# Antibody variants against Csm2

The target is the CRISPR system Cms protein Csm2 from Staphylococcaceae.

Target sequence (residues named without a prefix): MILAKTKSGKTIDLTFAHEIVKNNVKNVKDRRGREKQVLFNGLTTSKLRNLMEQVNRLYTIAFNSNEDQLNEEFIDELEYLKIKFYYEAGREKSVDEFLKKTLMFPIIDRVIQKESKKFFLDYCKYFEALVAYAKYYQKED

Starting Fv (heavy chain H: and light chain L:, each numbered sequentially): VH: QITLKESGPTLVKPTQTLTLTCTFSGFSLTTDGMEVSWIRQPPGKALEWLASIRSSDRKIYNPSLKSRLTVTKDTSKNQVVLTMTNMDPVDTATYYCARIYDGLIGYWGQGTLVTVSS VL: DIQMTQSPSSLSTSVGDRVTITCRASQDILENVAWYQQKPGKAPKLLIYDADKLESGVASRFSGSGSGTDFTFTISSLQPEDVATYFCQQHINFRLTFGQGTKLEIK

All structures and outcomes here are computed predictions, untested by experiment.

## 1. L:D28M

L:D28, in CDR-L1, rests against target P106. Does the L:D28M mutant retain, exceed or fall short of the predicted binding of the starting design, our incumbent?

It falls short. The mutant has no reliable bound structure, so contacts cannot explain the loss. The site may be too exposed to suit a hydrophobic side chain.

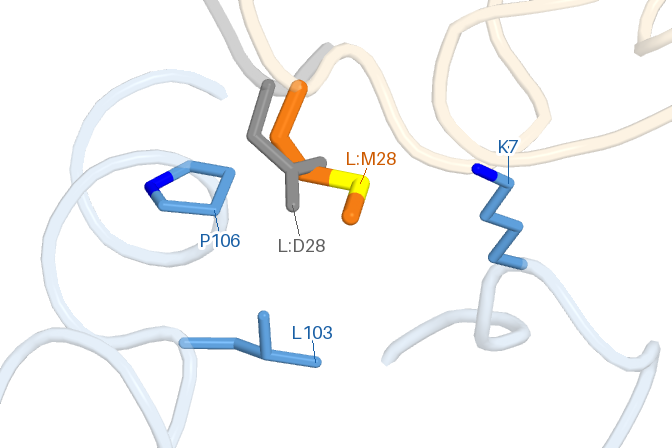
L:D28M near target K7, L103 and P106, with the old side chain gray, the new one orange and target residues blue. Only one of the repeated predictions is pictured each time, with dashes for its possible hydrogen bonds; the description keeps to bonds found in a majority of the models.

## 2. H:G33D

H:G33, in CDR-H1, grazes target Q69. Does H:G33D make the modelled binder stick better?

No, predicted binding worsens, and the swap is dropped. The binding geometry becomes uncertain, perhaps because aspartate adds bulk and charge where there was no side chain.

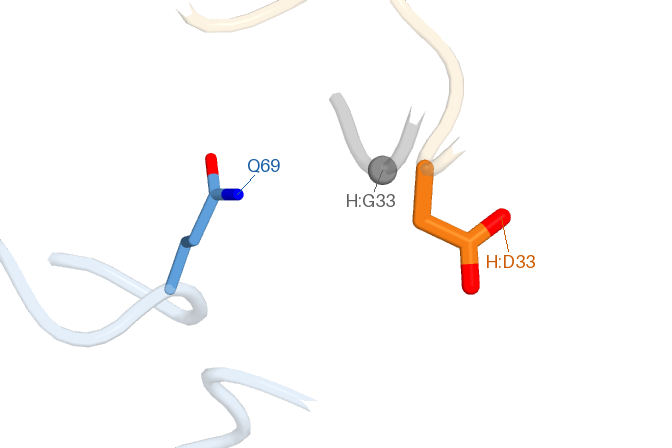
H:G33D beside target Q69.

## 3. H:S55H + L:N32Q

H:S55, in CDR-H2, brushes target Q69, while L:N32, in CDR-L1, hydrogen-bonds to R110. Is H:S55H + L:N32Q an improvement or a regression?

Neither: predicted binding is on par, so the incumbent stays. H:H55 lies against Q69 and hydrogen-bonds to it, and L:Q32 keeps the bond to R110, but L:I92 loses its packing with R110. Gain and loss may cancel.

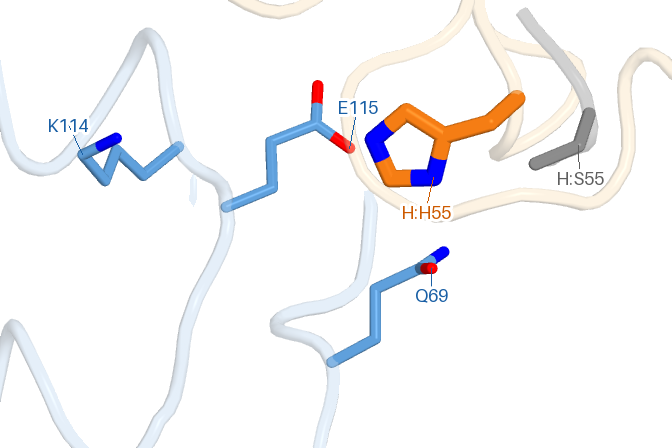
H:S55H with target Q69, K114 and E115.

## 4. H:S55L + H:G103I

H:S55 lightly touches target Q69, and H:G103, in CDR-H3, skims Q113. Is H:S55L + H:G103I expected to enhance or reduce affinity?

It is expected to reduce it sharply, and no dependable complex emerges. A branched isoleucine may crowd the interface or distort a loop that needs glycine, though the leucine could also be responsible.

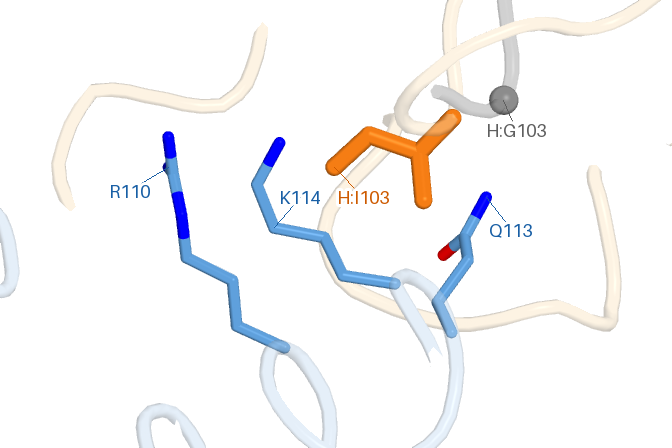
H:G103I with target R110, Q113 and K114.

## 5. H:S56A + L:L30Q

H:S56, in CDR-H2, just reaches target E115, while L:L30, in CDR-L1, nestles among A4, L103 and P106. True or false: H:S56A + L:L30Q is predicted to bind less tightly than the incumbent.

True, and by a wide margin. The mutant cannot be placed with confidence. Putting a polar amide into a hydrophobic patch is the likelier cause, although the swaps are not tested separately.

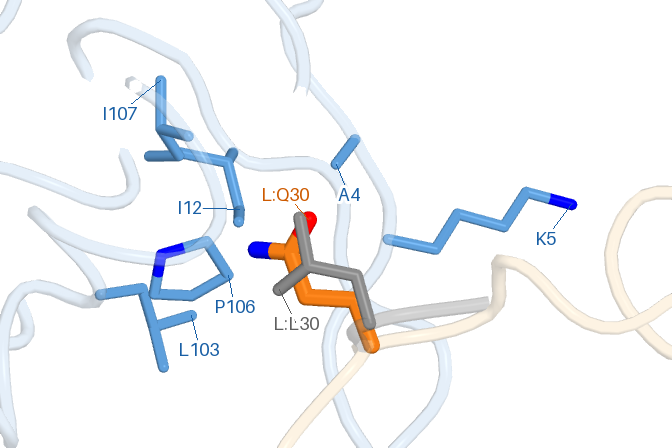
L:L30Q laid onto the incumbent's pose, near target A4, L103, P106 and I107.

## 6. H:D32E

H:D32, in CDR-H1, leans on target Q69. True or false: H:D32E would boost computed affinity.

False; it stays about level, and the incumbent remains. H:E32 still meets Q69, so the extra methylene appears to fit without adding a useful interaction.

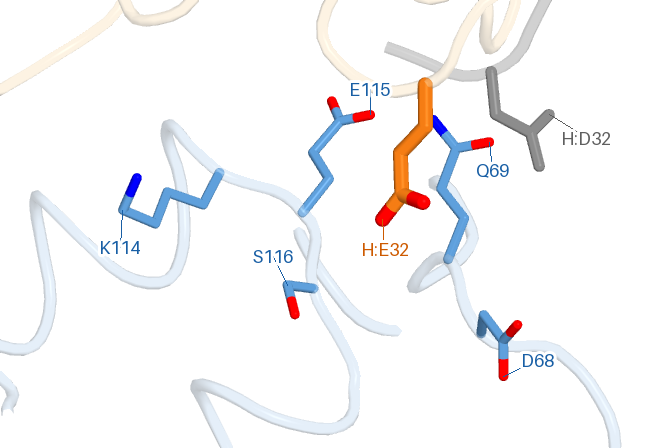
H:D32E with target D68, Q69 and S116.

## 7. H:G103N + L:N93T

H:G103 and the CDR-L3 residue L:N93 both make glancing contact with target Q113. Is H:G103N + L:N93T a step forward or back in predicted binding?

A long step back, with no trustworthy bound arrangement. Both mutants that replace H:G103 fare badly, whether the replacement is polar or hydrophobic. This suggests that glycine's size or backbone freedom matters, but each carries another swap.

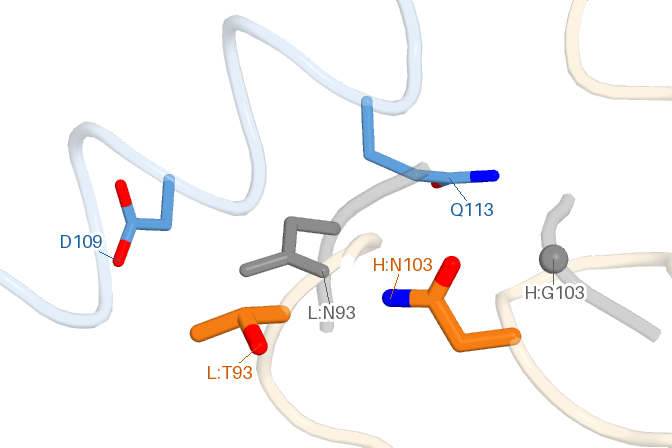
H:G103N + L:N93T near target D109 and Q113.

## 8. L:F94M

L:F94, in CDR-L3, sits against target I112. Does L:F94M match, exceed or fall short of the incumbent's predicted binding?

It exceeds it and becomes the incumbent. L:M94 now packs against Q113 in place of I112. A flexible methionine may follow this helical surface better than a rigid ring does.

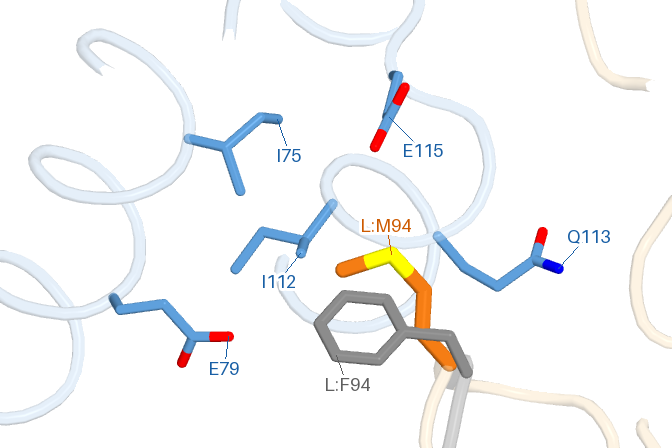
L:F94M with target I75, I112, Q113 and E115.

## 9. L:D28Y

L:D28 still lies against target P106. Would L:D28Y help the binder hold on?

No, predicted binding is far worse, and no clear binding mode remains. Aromatic rings often stack well on proline, yet both tyrosine and methionine lose here. The position seems to prefer aspartate's small size or its charge.

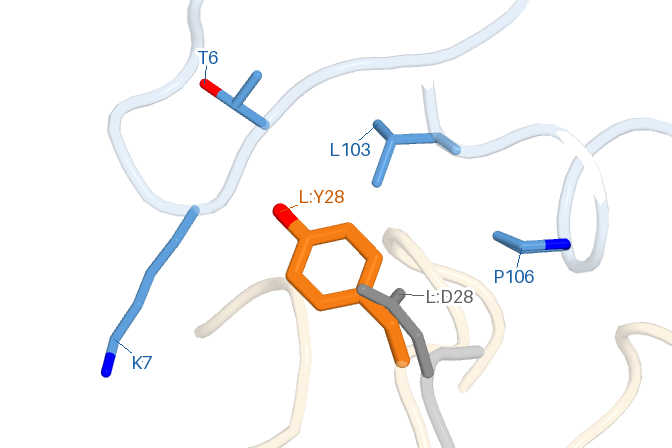
L:D28Y with target T6, K7, L103 and P106.

## 10. H:S56G + H:R58F

In CDR-H2, H:S56 grazes target Q69 and E115, while H:R58 lies on I75 and forms salt bridges with D76 and E115. Should H:S56G + H:R58F raise or lower affinity?

It is expected to lower it greatly, and the modelled complex is unreliable. Phenylalanine cannot pair with the acidic residues, and glycine may loosen the loop. Either could contribute.

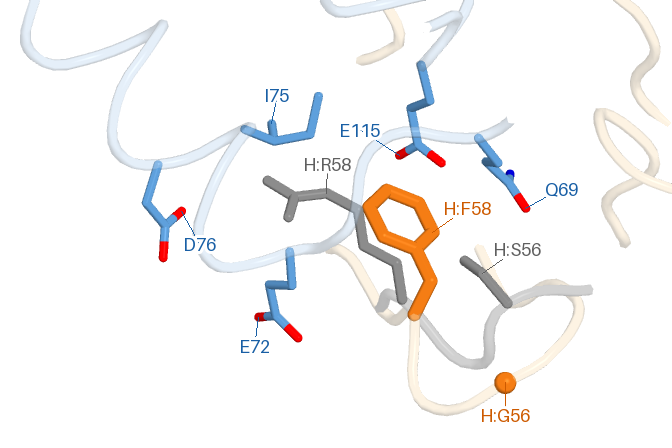
H:S56G + H:R58F laid onto the incumbent's pose, near target Q69, I75, D76 and E115.

## 11. H:G33A + L:N93G

H:G33 brushes target Q69, and L:N93 brushes Q113. True or false: H:G33A + L:N93G weakens predicted binding.

False; it is roughly equal, so the incumbent stays. H:A33 has no lasting target contact, and L:G93 still skims Q113. Elsewhere, H:R58 gains packing with E72 and L:M94 with I112, while L:N32 loses its packing with R110. Both swapped positions appear peripheral and able to take small residues.

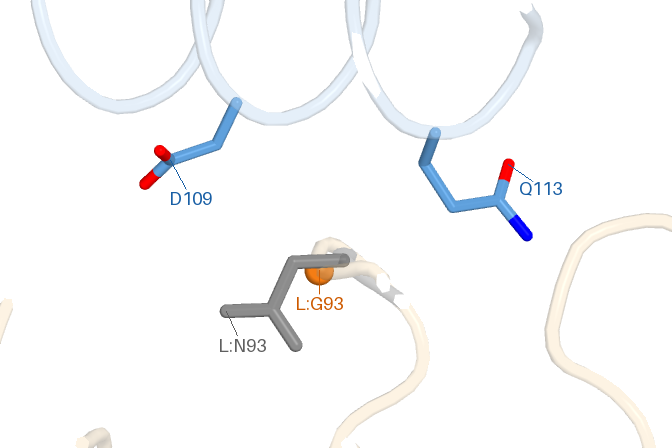
L:N93G beside target D109 and Q113.

## 12. H:R58K + L:Q27H

H:R58 touches target I75 and pairs with D76 and E115, while L:Q27, in CDR-L1, just reaches D109. True or false: H:R58K + L:Q27H would raise affinity.

False; predicted affinity goes down. H:K58 only grazes E72, I75, D76 and E115, and L:H27 makes no persistent contact. The salt bridges vanish although the charge is kept, hinting that arginine's reach and broad guanidinium group matter. L:Q27H may share the blame.

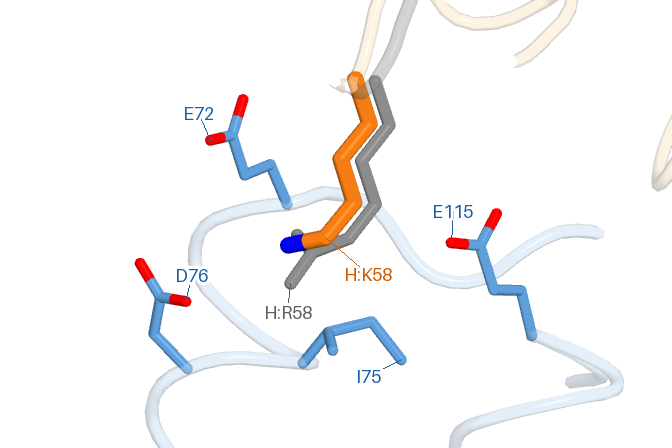
H:R58K with target E72, I75, D76 and E115.

## 13. L:N32S

L:N32 hydrogen-bonds to target R110 and presses against it. Does L:N32S retain, surpass or fall below the incumbent's predicted binding?

It surpasses it by a large margin and becomes the incumbent, carrying L:F94M along. L:S32 keeps the hydrogen bond, while R110 gains packing with L:L30 and a salt bridge with L:E31. Framework residue L:S67 also settles against target T6.

In exchange, R110 loses its salt bridge with H:D102 and its hydrogen bond to the L:H91 backbone, and H:R58 loses its bridge to E115. The smaller serine plausibly lets R110 settle toward CDR-L1, which the longer glutamine of mutant 3 would not encourage.

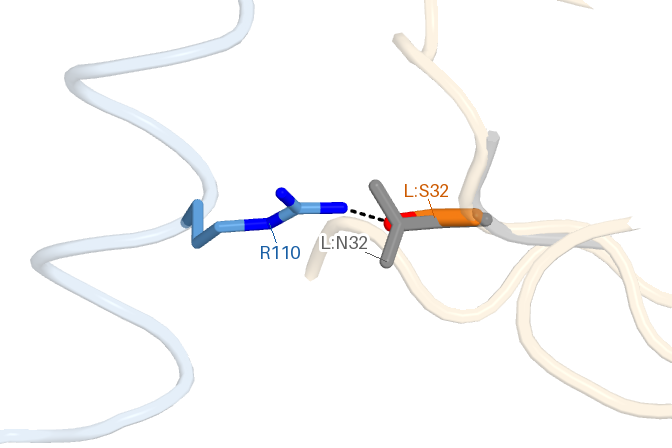
L:N32S beside target R110.

## 14. L:M94L

L:M94 now lies across target I112 and Q113. Does L:M94L give a better grip?

No, predicted binding worsens, and methionine stays. L:L94 touches the same residues, and L:N93 even gains packing with D109, so the contacts do not explain the loss. An unbranched chain may simply fit more closely than either leucine or phenylalanine.

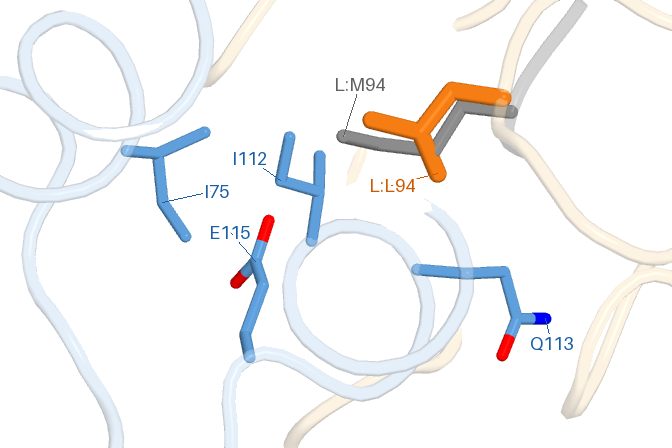
L:M94L with target I75, I112, Q113 and E115.

## 15. H:D32G + H:R54N

H:D32 rests on target Q69. H:R54, in CDR-H2, hydrogen-bonds to the Q113 backbone and lies along E115, forming a salt bridge with it. Is H:D32G + H:R54N an improvement or a regression?

A severe regression in predicted binding, leaving the complex poorly defined. Asparagine lacks the length and charge behind arginine's interactions, which is a likely cause, though H:D32G may contribute.

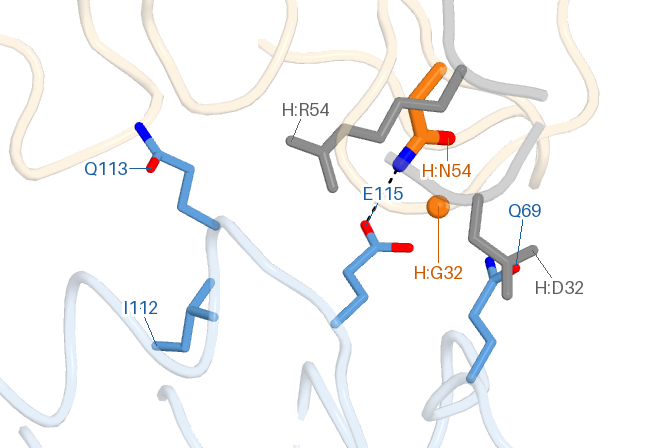
H:D32G + H:R54N near target Q69, I112, Q113 and E115.

## 16. H:R58N + H:D102Y

H:R58 contacts target I75 and pairs with D76, while H:D102, in CDR-H3, forms a salt bridge with K114. Is H:R58N + H:D102Y expected to enhance or reduce affinity?

It is expected to reduce it heavily, and the binder finds no convincing placement. Each swap removes the partner of a target charge, which may explain the loss, but their shares cannot be separated.

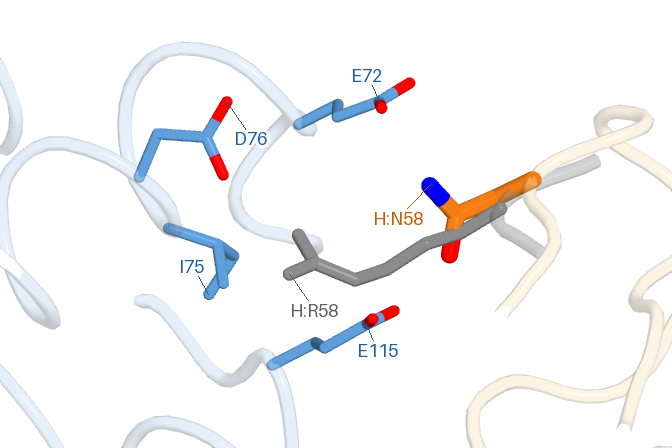
H:R58N laid onto the incumbent's pose, near target E72, I75, D76 and E115.

## 17. H:D32R + L:H91Y

H:D32 leans on target Q69, and L:H91, in CDR-L3, grazes Q113. True or false: H:D32R + L:H91Y binds less tightly than the incumbent in the model.

False; it is predicted to bind more tightly and becomes the incumbent. H:R32 keeps the Q69 contact, adds packing with D68 and S116, forms a salt bridge with D68 and hydrogen-bonds to the K114 backbone. L:Y91 still only brushes Q113.

A long, positive side chain plausibly suits the loop around D68 better than aspartate or glutamate does. The contacts point toward H:D32R, but no mutant isolates it.

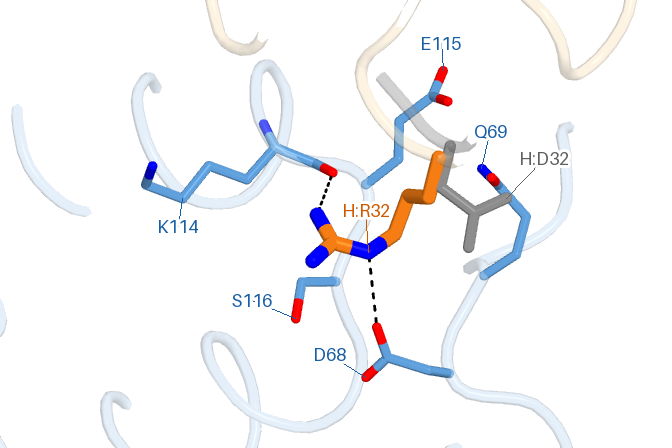
H:D32R with target D68, Q69, K114 and S116.

## What Csm2 wants from a binder

The best design carries H:D32R + L:N32S + L:H91Y + L:F94M and is predicted to bind far better than the start.

Its sequence: VH: QITLKESGPTLVKPTQTLTLTCTFSGFSLTTRGMEVSWIRQPPGKALEWLASIRSSDRKIYNPSLKSRLTVTKDTSKNQVVLTMTNMDPVDTATYYCARIYDGLIGYWGQGTLVTVSS VL: DIQMTQSPSSLSTSVGDRVTITCRASQDILESVAWYQQKPGKAPKLLIYDADKLESGVASRFSGSGSGTDFTFTISSLQPEDVATYFCQQYINMRLTFGQGTKLEIK

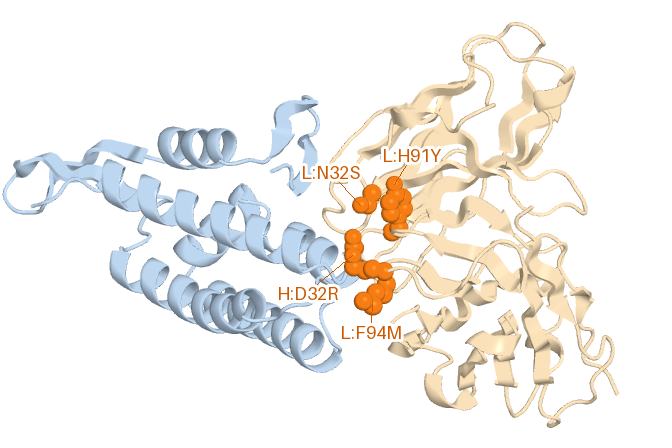
The final complex, with the target pale blue, the binder pale orange and side chains that differ from the start as orange spheres.

On the heavy chain, the predictions favor arginines facing the target's acidic residues: H:R32 at D68, H:R54 at E115 and H:R58 at D76. The evidence comes from paired swaps, but even lysine fails to keep the salt bridges of H:R58.

On the light chain, they favor a hydrophobic L:L30 in the patch formed by target A4, L103, P106 and I107, with a small, acidic L:D28 beside P106. Target R110 is best served by a small hydrogen-bonding L:S32, an acidic L:E31 and packing from L:L30 and L:I92. Over I112 and Q113, the flexible L:M94 is preferred to phenylalanine or leucine.

The predictions argue against large hydrophobic replacements for L:D28 and against aspartate in place of H:G33. Less certainly, because the swaps come in pairs, they also disfavor making L:L30 polar, giving H:G103 a bulky side chain, or giving up H:R54 or H:R58.